# Mutating an antibody against D-alanyl carrier protein

The surface covered by this antibody was a largely helical patch on the D-alanyl carrier protein of *Lactobacillus acidophilus*, where methionine, valine and leucine side chains lay among polar and charged ones.

Target sequence: MDTKQGVLDILNDLTGEDLSDQMDENIFDNGLMDSMASVQMLLSLQEKFDIDVPVSEFNREEWDTPNKIVAKVESLENE

Starting antibody Fv: VH: EVQLLESGGGLVQPGGSLRLSCAASGFTLSDNTVSWVRQAPGKGLEWVSAISEGIGSTYYADSVKGRFTISRDNSKNTLYLQMNSLRAEDTAVYYCAKFHFLGVALDFWGQGTLVTVSS VL: DIQMTQSPSSLSASVGDRVTITCRASQSKPSVYNWYQQKPGKAPKLLIYAASSLQSGVPSRFSGSGSGTDFTLTISSLQPEDFATYYCQQFANGTFTFGQGTKVEIK

Backbone model:
Amino acid sequence: MDTKQGVLDILNDLTGEDLSDQMDENIFDNGLMDSMASVQMLLSLQEKFDIDVPVSEFNREEWDTPNKIVAKVESLENE
Amino acid sequence: EVQLLESGGGLVQPGGSLRLSCAASGFTLSDNTVSWVRQAPGKGLEWVSAISEGIGSTYYADSVKGRFTISRDNSKNTLYLQMNSLRAEDTAVYYCAKFHFLGVALDFWGQGTLVTVSS
Amino acid sequence: DIQMTQSPSSLSASVGDRVTITCRASQSKPSVYNWYQQKPGKAPKLLIYAASSLQSGVPSRFSGSGSGTDFTLTISSLQPEDFATYYCQQFANGTFTFGQGTKVEIK
Repeated sequence: MDTKQGVLDILNDLTGEDLSDQMDENIFDNGLMDSMASVQMLLSLQEKFDIDVPVSEFNREEWDTPNKIVAKVESLENE
Repeated sequence: EVQLLESGGGLVQPGGSLRLSCAASGFTLSDNTVSWVRQAPGKGLEWVSAISEGIGSTYYADSVKGRFTISRDNSKNTLYLQMNSLRAEDTAVYYCAKFHFLGVALDFWGQGTLVTVSS
Repeated sequence: DIQMTQSPSSLSASVGDRVTITCRASQSKPSVYNWYQQKPGKAPKLLIYAASSLQSGVPSRFSGSGSGTDFTLTISSLQPEDFATYYCQQFANGTFTFGQGTKVEIK
């Protein structure tokens, strides 16, 4: 399972939308994500990719598009 | 100062309906996730529902899905819980509470309003 | 589908005692844990968030710790105002789940 598809699956579960053609869309500005969904996203990413993503280190601007989320997860997988 | 004030509780028969209100001050409801939490007499806390900031996605516990509707009126800075098809097990004090993102916790609570469902 | 079990369900203690309350999740999943205090006739009050962070205005005799499935609330020296019911709370699977509560009573 590649990181991009795993992230998109989580986002689909959270938003109800297939974001594969919206990789650069800001998902907070368009209303698809909110604070509760963000916490659940971080928890789901930790479980799926076996990474450590503390909520206290969450900066919305670093996670506000699918491409940014994928890049962040890839970075955390290589630590 | 953050304050939450619930109202609208009372006695209702099974199958009946009530609408609870929660007036918020000291913060903007539409900038925050807010929740309803209930407590049956002599029992523990049970989360009921939440409405998120912004466009206001809604979330429900399985025990109330299809019967309860959370909403808000941003012009009045007021949260609502419409409760339909009420059952005896819905008897509880209903609290509204503010979500705190960094703690993933409910950091401010109202005083609660009692709903009694009885024949 | 995660269950939260607090231990003990109730306890009796004296002023000055060290009190420990444990919350256990039924599954080991990434989640966030918080602790609340509730006195009779009052709303719950947040004490500890994110397992170990002390909420503003809460006395330093309260502390939280733990990881995985086991989390604890400790009161280092029980005071008269600490007799209350304590709840753990988990956020997971998009929802809030509370433990059943631990009643702390005067011995």

Nothing was measured in a lab: every structure and outcome was computed. Antibody residues are marked heavy or light, and unmarked ones belong to the target. Numbering is sequential along each chain. Each design was built on and compared with the reference, the best so far, initially the starting antibody.

## Heavy Ser52→Asn + heavy Glu53→Tyr + light Asn93→Ser

Under these mutations, predicted affinity moved sharply downward. Heavy Glu53 had hydrogen-bonded to the side chain and backbone of Ser35 and formed a salt bridge with Arg60, whereas tyrosine merely rested against Ser35. Heavy Asn52 bonded to both Asp34 and Ser35, and light Ser93 kept the backbone bond to Gln40. The lost glutamate was thus a plausible cause, though not an isolated one.

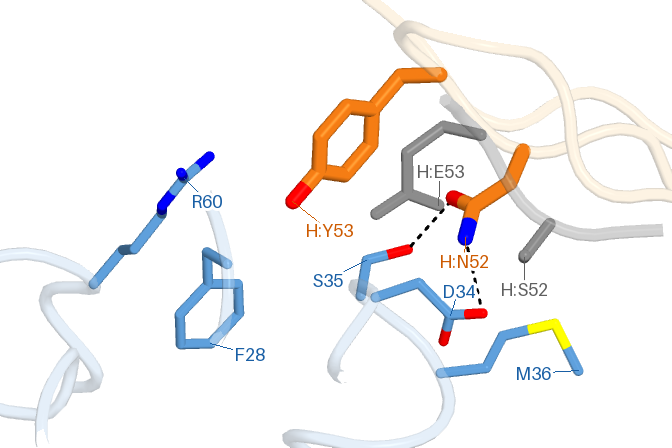
Heavy Glu53→Tyr + heavy Ser52→Asn, with old side chains in gray, new ones in orange, and target residues including Asp34, Ser35 and Arg60 in blue. Here and below, any dashes link polar atoms that lie close in one sampled model; the discussion ignores those that don't recur across predictions.

## Heavy Glu53→Asn

This variant reduced modelled binding relative to the reference. Asparagine kept the bond to the Ser35 backbone and touched Asp34, but gave up the Ser35 hydroxyl and the Arg60 salt bridge. Heavy Phe101 also lost contacts. Glutamate's reach and charge both appeared useful.

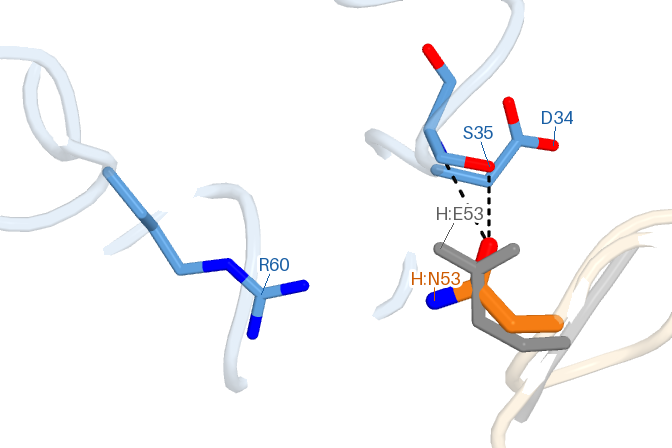
Heavy Glu53→Asn beside Asp34, Ser35 and Arg60.

## Light Lys29→Leu + light Phe91→Ala + light Asn93→Ser

Following these mutations, the target was predicted to be bound far less well. Light Leu29 could not replace lysine's salt bridge with Glu47, light Ala91 lost the ring's packing against Met36, Val39 and Leu43, and light Ser93 only grazed Gln40. Polar and hydrophobic losses may both have contributed.

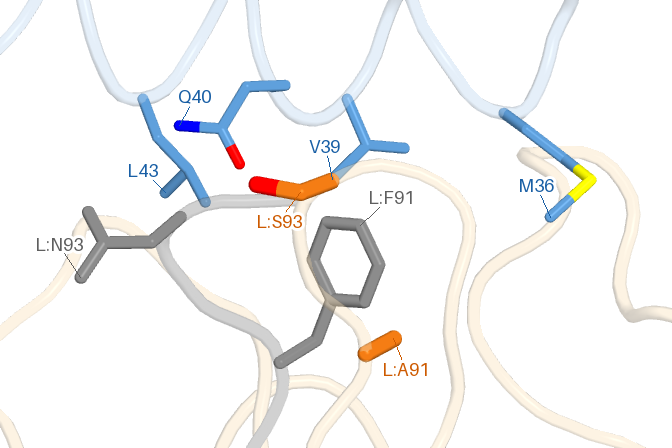
Light Phe91→Ala + light Asn93→Ser with Met36, Val39, Gln40 and Leu43.

## Light Ser31→Gly

With this mutation, computed binding held. Serine and glycine alike only brushed Leu43, suggesting that the side chain contributed little. The starting antibody remained the reference.

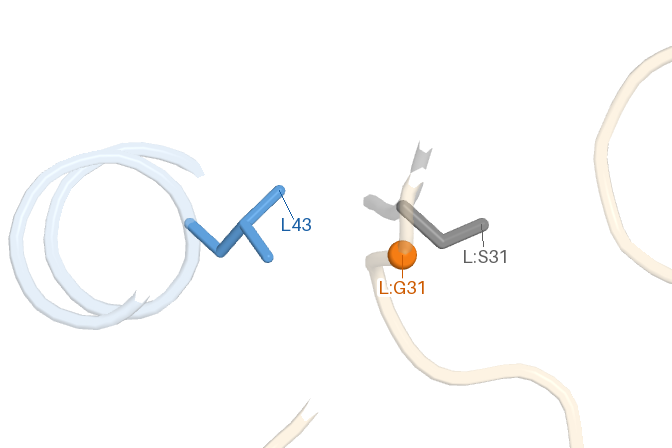
Light Ser31→Gly near Leu43.

## Heavy Ser57→Asn

With asparagine adopted here, the target was expected to be held more tightly. Serine had scarcely reached Asp34, while the longer amide hydrogen-bonded to it. That bond apparently outweighed the lost contact between light Phe91 and Leu43. This design became the reference.

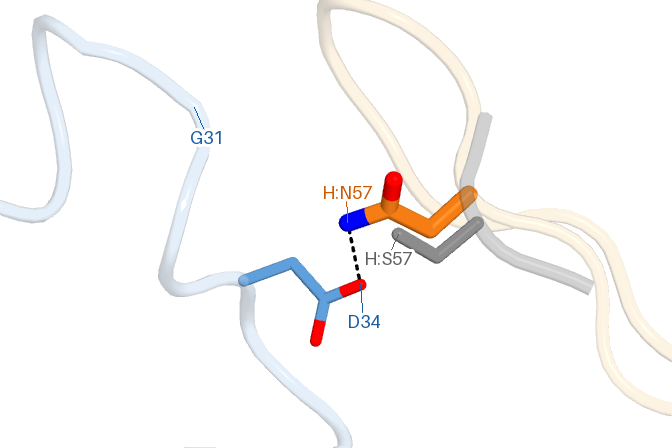
Heavy Ser57→Asn beside Gly31 and Asp34.

## Heavy Glu53→His + heavy Tyr59→Thr + heavy Leu102→Ile

Under this combination, predicted affinity fell steeply. Heavy His53 still touched Asp34 and Ser35, but without glutamate's hydrogen bonds or salt bridge. Heavy Thr59 lost tyrosine's bond to Asp34 and most of its contact with Met36. Heavy Ile102 met Ser56 as leucine had, so the other two mutations were likelier causes.

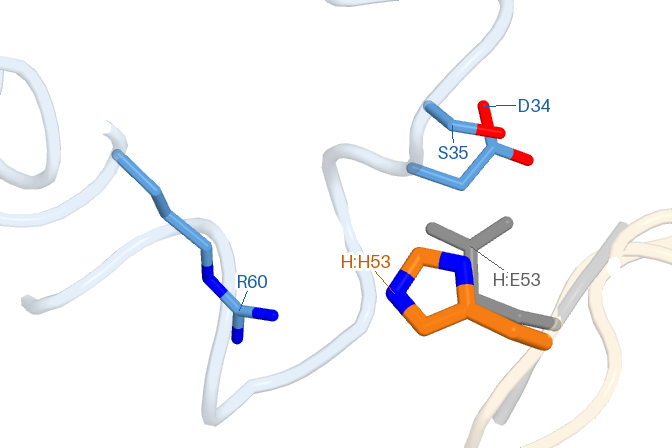
Heavy Glu53→His with Asp34, Ser35 and Arg60.

## Heavy Val104→Arg + light Pro30→Thr + light Ser31→Val

Relative to the reference, this variant weakened modelled binding. Heavy Arg104 kept valine's contacts with Val39 and Val55 and added Leu43, but placing a charge among hydrophobic groups may have been costly. Light Thr30 lost proline's packing against Leu43 and Glu47, light Val31 stayed peripheral, and light Gly94 lost its backbone bond to Gln40.

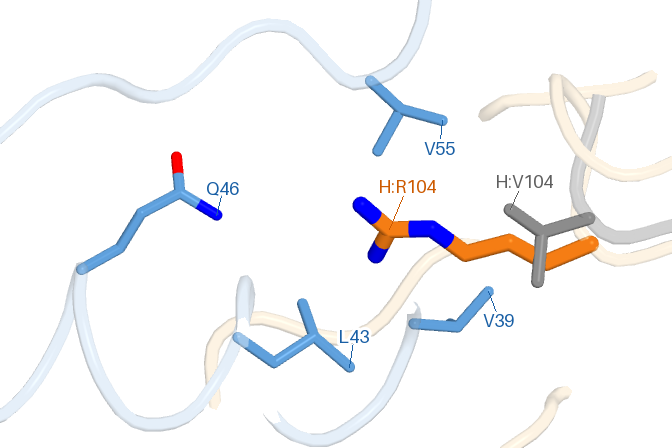
Heavy Val104→Arg among Val39, Leu43, Gln46 and Val55.

## Heavy Tyr59→Phe

Following this mutation, the target was predicted to be bound much more weakly. The ring still lay against Met36, but removing the hydroxyl removed a hydrogen bond to Asp34. Heavy Glu53 also sat close to that like-charged aspartate, and heavy Ile55 left Gly31. Ring packing alone was apparently insufficient.

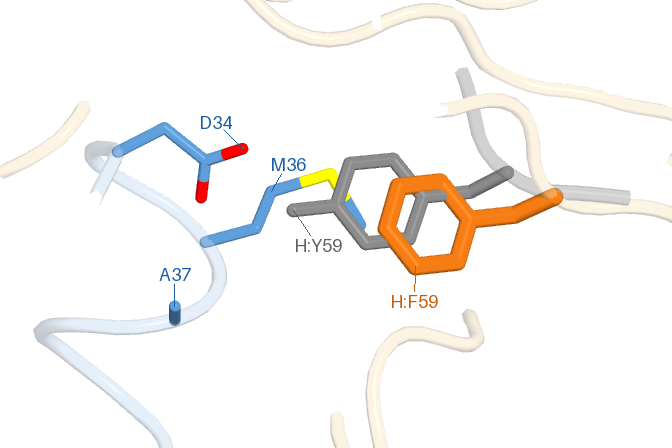
Heavy Tyr59→Phe beside Asp34, Met36 and Ala37.

## Heavy Ser52→Leu + heavy Val104→Ala + light Phe91→Asn

Here computed binding worsened greatly. Heavy Leu52 traded serine's bond to Asp34 for contact with Met36. Heavy Ala104 lost valine's packing against Val39 and Val55, and light Asn91 lost the ring's against Met36 and Val39. The antibody shifted on the target, and heavy Asn57 also let go of Asp34. No single mutation could be blamed.

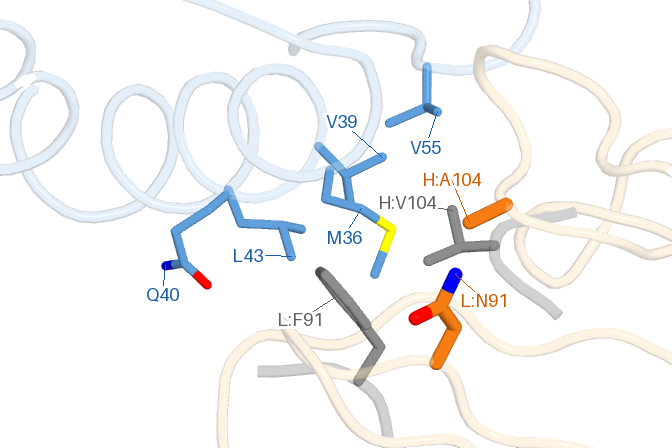
Light Phe91→Asn + heavy Val104→Ala with Met36, Val39, Leu43 and Val55.

## Heavy Phe101→Met

With methionine in place, the target was expected to be held about as tightly. It retained contact with Ser35, Val39 and Phe58 while dropping Ser38 and Val55, and light Phe96 gained contact with Met36. A flexible hydrophobic chain seemed an adequate substitute, but the reference kept phenylalanine.

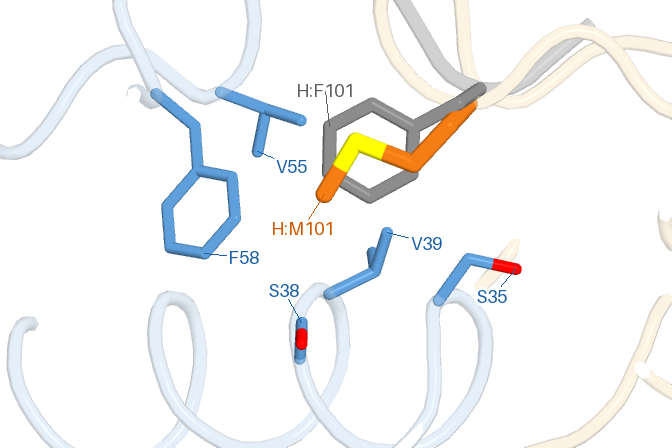
Heavy Phe101→Met among Ser35, Ser38, Val39, Val55 and Phe58.

## Heavy Thr33→Gly + heavy Asn57→Leu + light Ser31→Asp

Under these mutations, predicted affinity dropped a long way. Heavy Gly33 lost threonine's bond to Ser35 and its contact with Met36, and heavy Leu57 touched Asp34 but could not hydrogen-bond to it. Light Asp31 remained marginal, while heavy Phe101 lost much of its packing. Removing polar partners from Asp34 and Ser35 probably contributed.

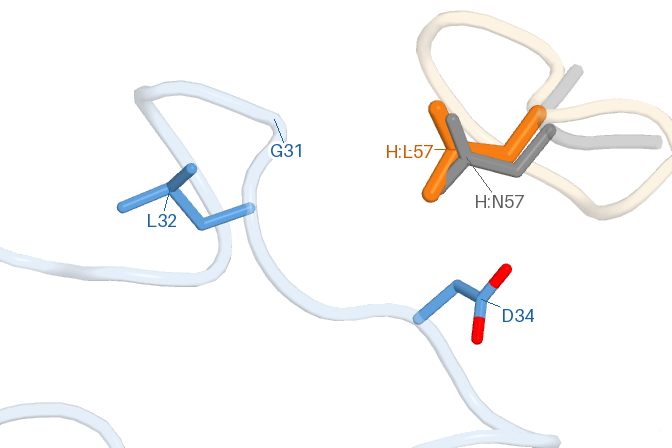
Heavy Asn57→Leu beside Gly31, Leu32 and Asp34.

## Light Gly94→Ile

This variant improved modelled binding over the reference. Glycine had offered only a backbone bond to Gln40. Isoleucine preserved it and added packing against Met36 and Gln40, plausibly filling unused space, while light Phe91 regained Leu43. The mutation joined heavy Asn57 in the new reference.

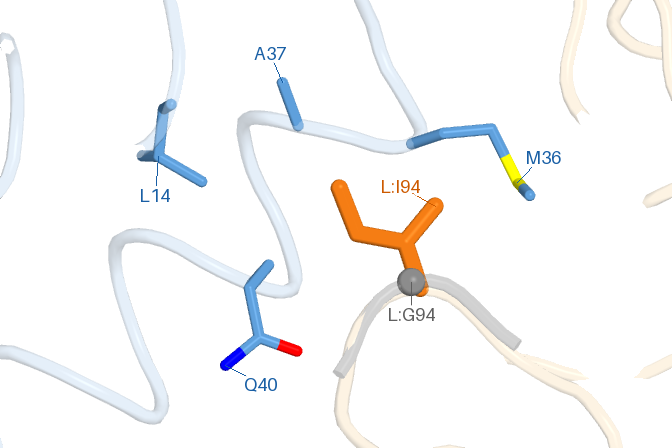
Light Gly94→Ile with Leu14, Met36, Ala37 and Gln40.

## Heavy Leu102→Phe + heavy Leu106→Phe + light Ser31→Gly

Following these mutations, the target was predicted to be bound better, and all three were carried forward. The contacts did not explain why. Heavy Phe102 lay against Ser56 as leucine had, heavy position 106 made no lasting target contact either way, and light Gly31, neutral on its own earlier, still only skimmed Leu43.

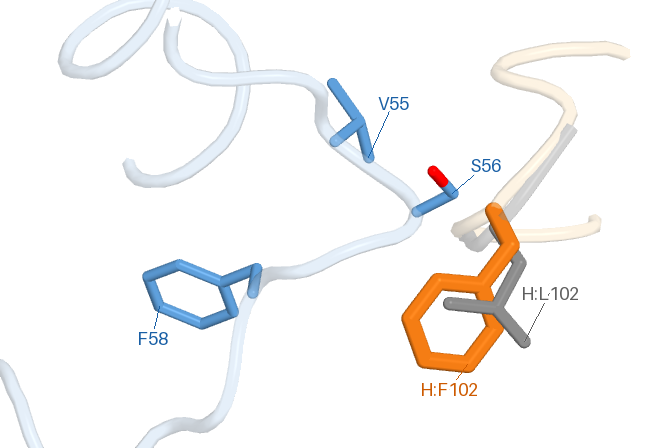
Heavy Leu102→Phe near Val55, Ser56 and Phe58.

## Heavy Phe101→Trp

With this mutation, computed binding worsened. Tryptophan touched the same residues as phenylalanine, including Val39, Val55 and Phe58, so the contacts gave no explanation. Since methionine had been tolerated, the larger ring may have fitted less comfortably.

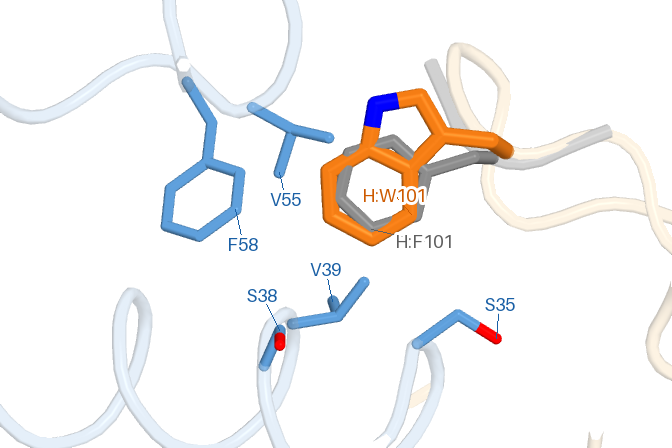
Heavy Phe101→Trp among Ser35, Ser38, Val39, Val55 and Phe58.

## Light Ile94→Val

With valine substituted, the expected hold on the target was essentially unchanged. It kept the packing against Met36 and Gln40 and the backbone bond, suggesting that a smaller branched side chain sufficed. The reference retained isoleucine.

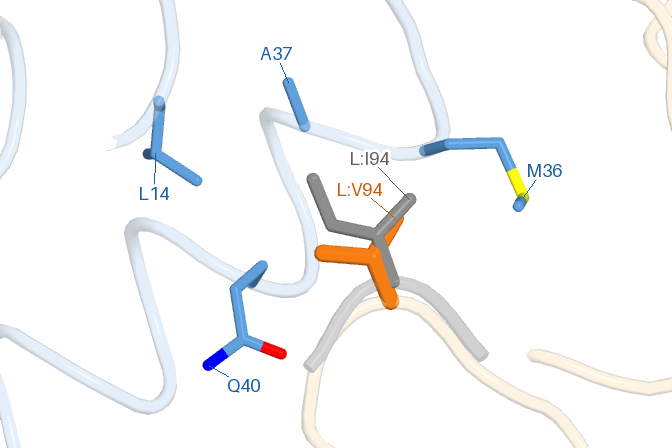
Light Ile94→Val with Leu14, Met36, Ala37 and Gln40.

## The final design

The best design carried heavy Ser57→Asn + heavy Leu102→Phe + heavy Leu106→Phe + light Ser31→Gly + light Gly94→Ile. It was predicted to bind far better than the start, with a confidently modelled interface.

Final sequence: VH: EVQLLESGGGLVQPGGSLRLSCAASGFTLSDNTVSWVRQAPGKGLEWVSAISEGIGNTYYADSVKGRFTISRDNSKNTLYLQMNSLRAEDTAVYYCAKFHFFGVAFDFWGQGTLVTVSS VL: DIQMTQSPSSLSASVGDRVTITCRASQSKPGVYNWYQQKPGKAPKLLIYAASSLQSGVPSRFSGSGSGTDFTLTISSLQPEDFATYYCQQFANITFTFGQGTKVEIK

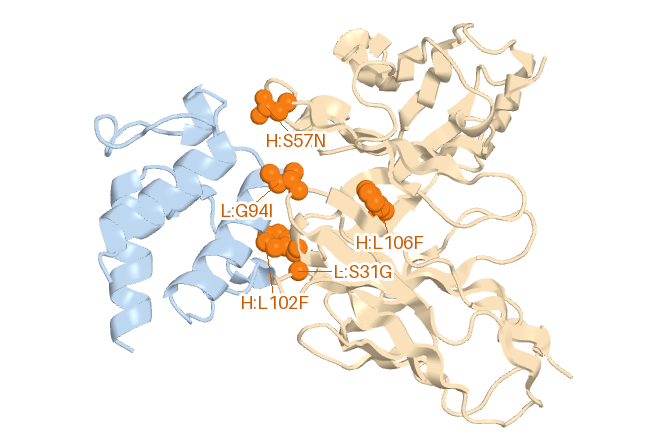
The final complex, with the target in pale blue, the antibody in pale orange and side chains that differ from the start as orange spheres.

## What this target wanted from a binder

The predictions favored hydrogen-bonding partners around Asp34 and Ser35. Single mutations supported heavy Tyr59 and heavy Asn57 at Asp34, and heavy Glu53 at Ser35 and Arg60. Heavy Ser52 and heavy Thr33 joined this network but were changed only in combinations.

Around Met36, Val39 and Val55, they favored well-sized hydrophobic groups: isoleucine or valine at light 94, and phenylalanine or methionine at heavy 101. Combined mutations also suggested keeping light Phe91 and heavy Val104.

They disfavored removing the heavy Tyr59 hydroxyl, replacing heavy Glu53, enlarging heavy 101 to tryptophan and, less certainly, putting small, polar or charged side chains against the hydrophobic patch.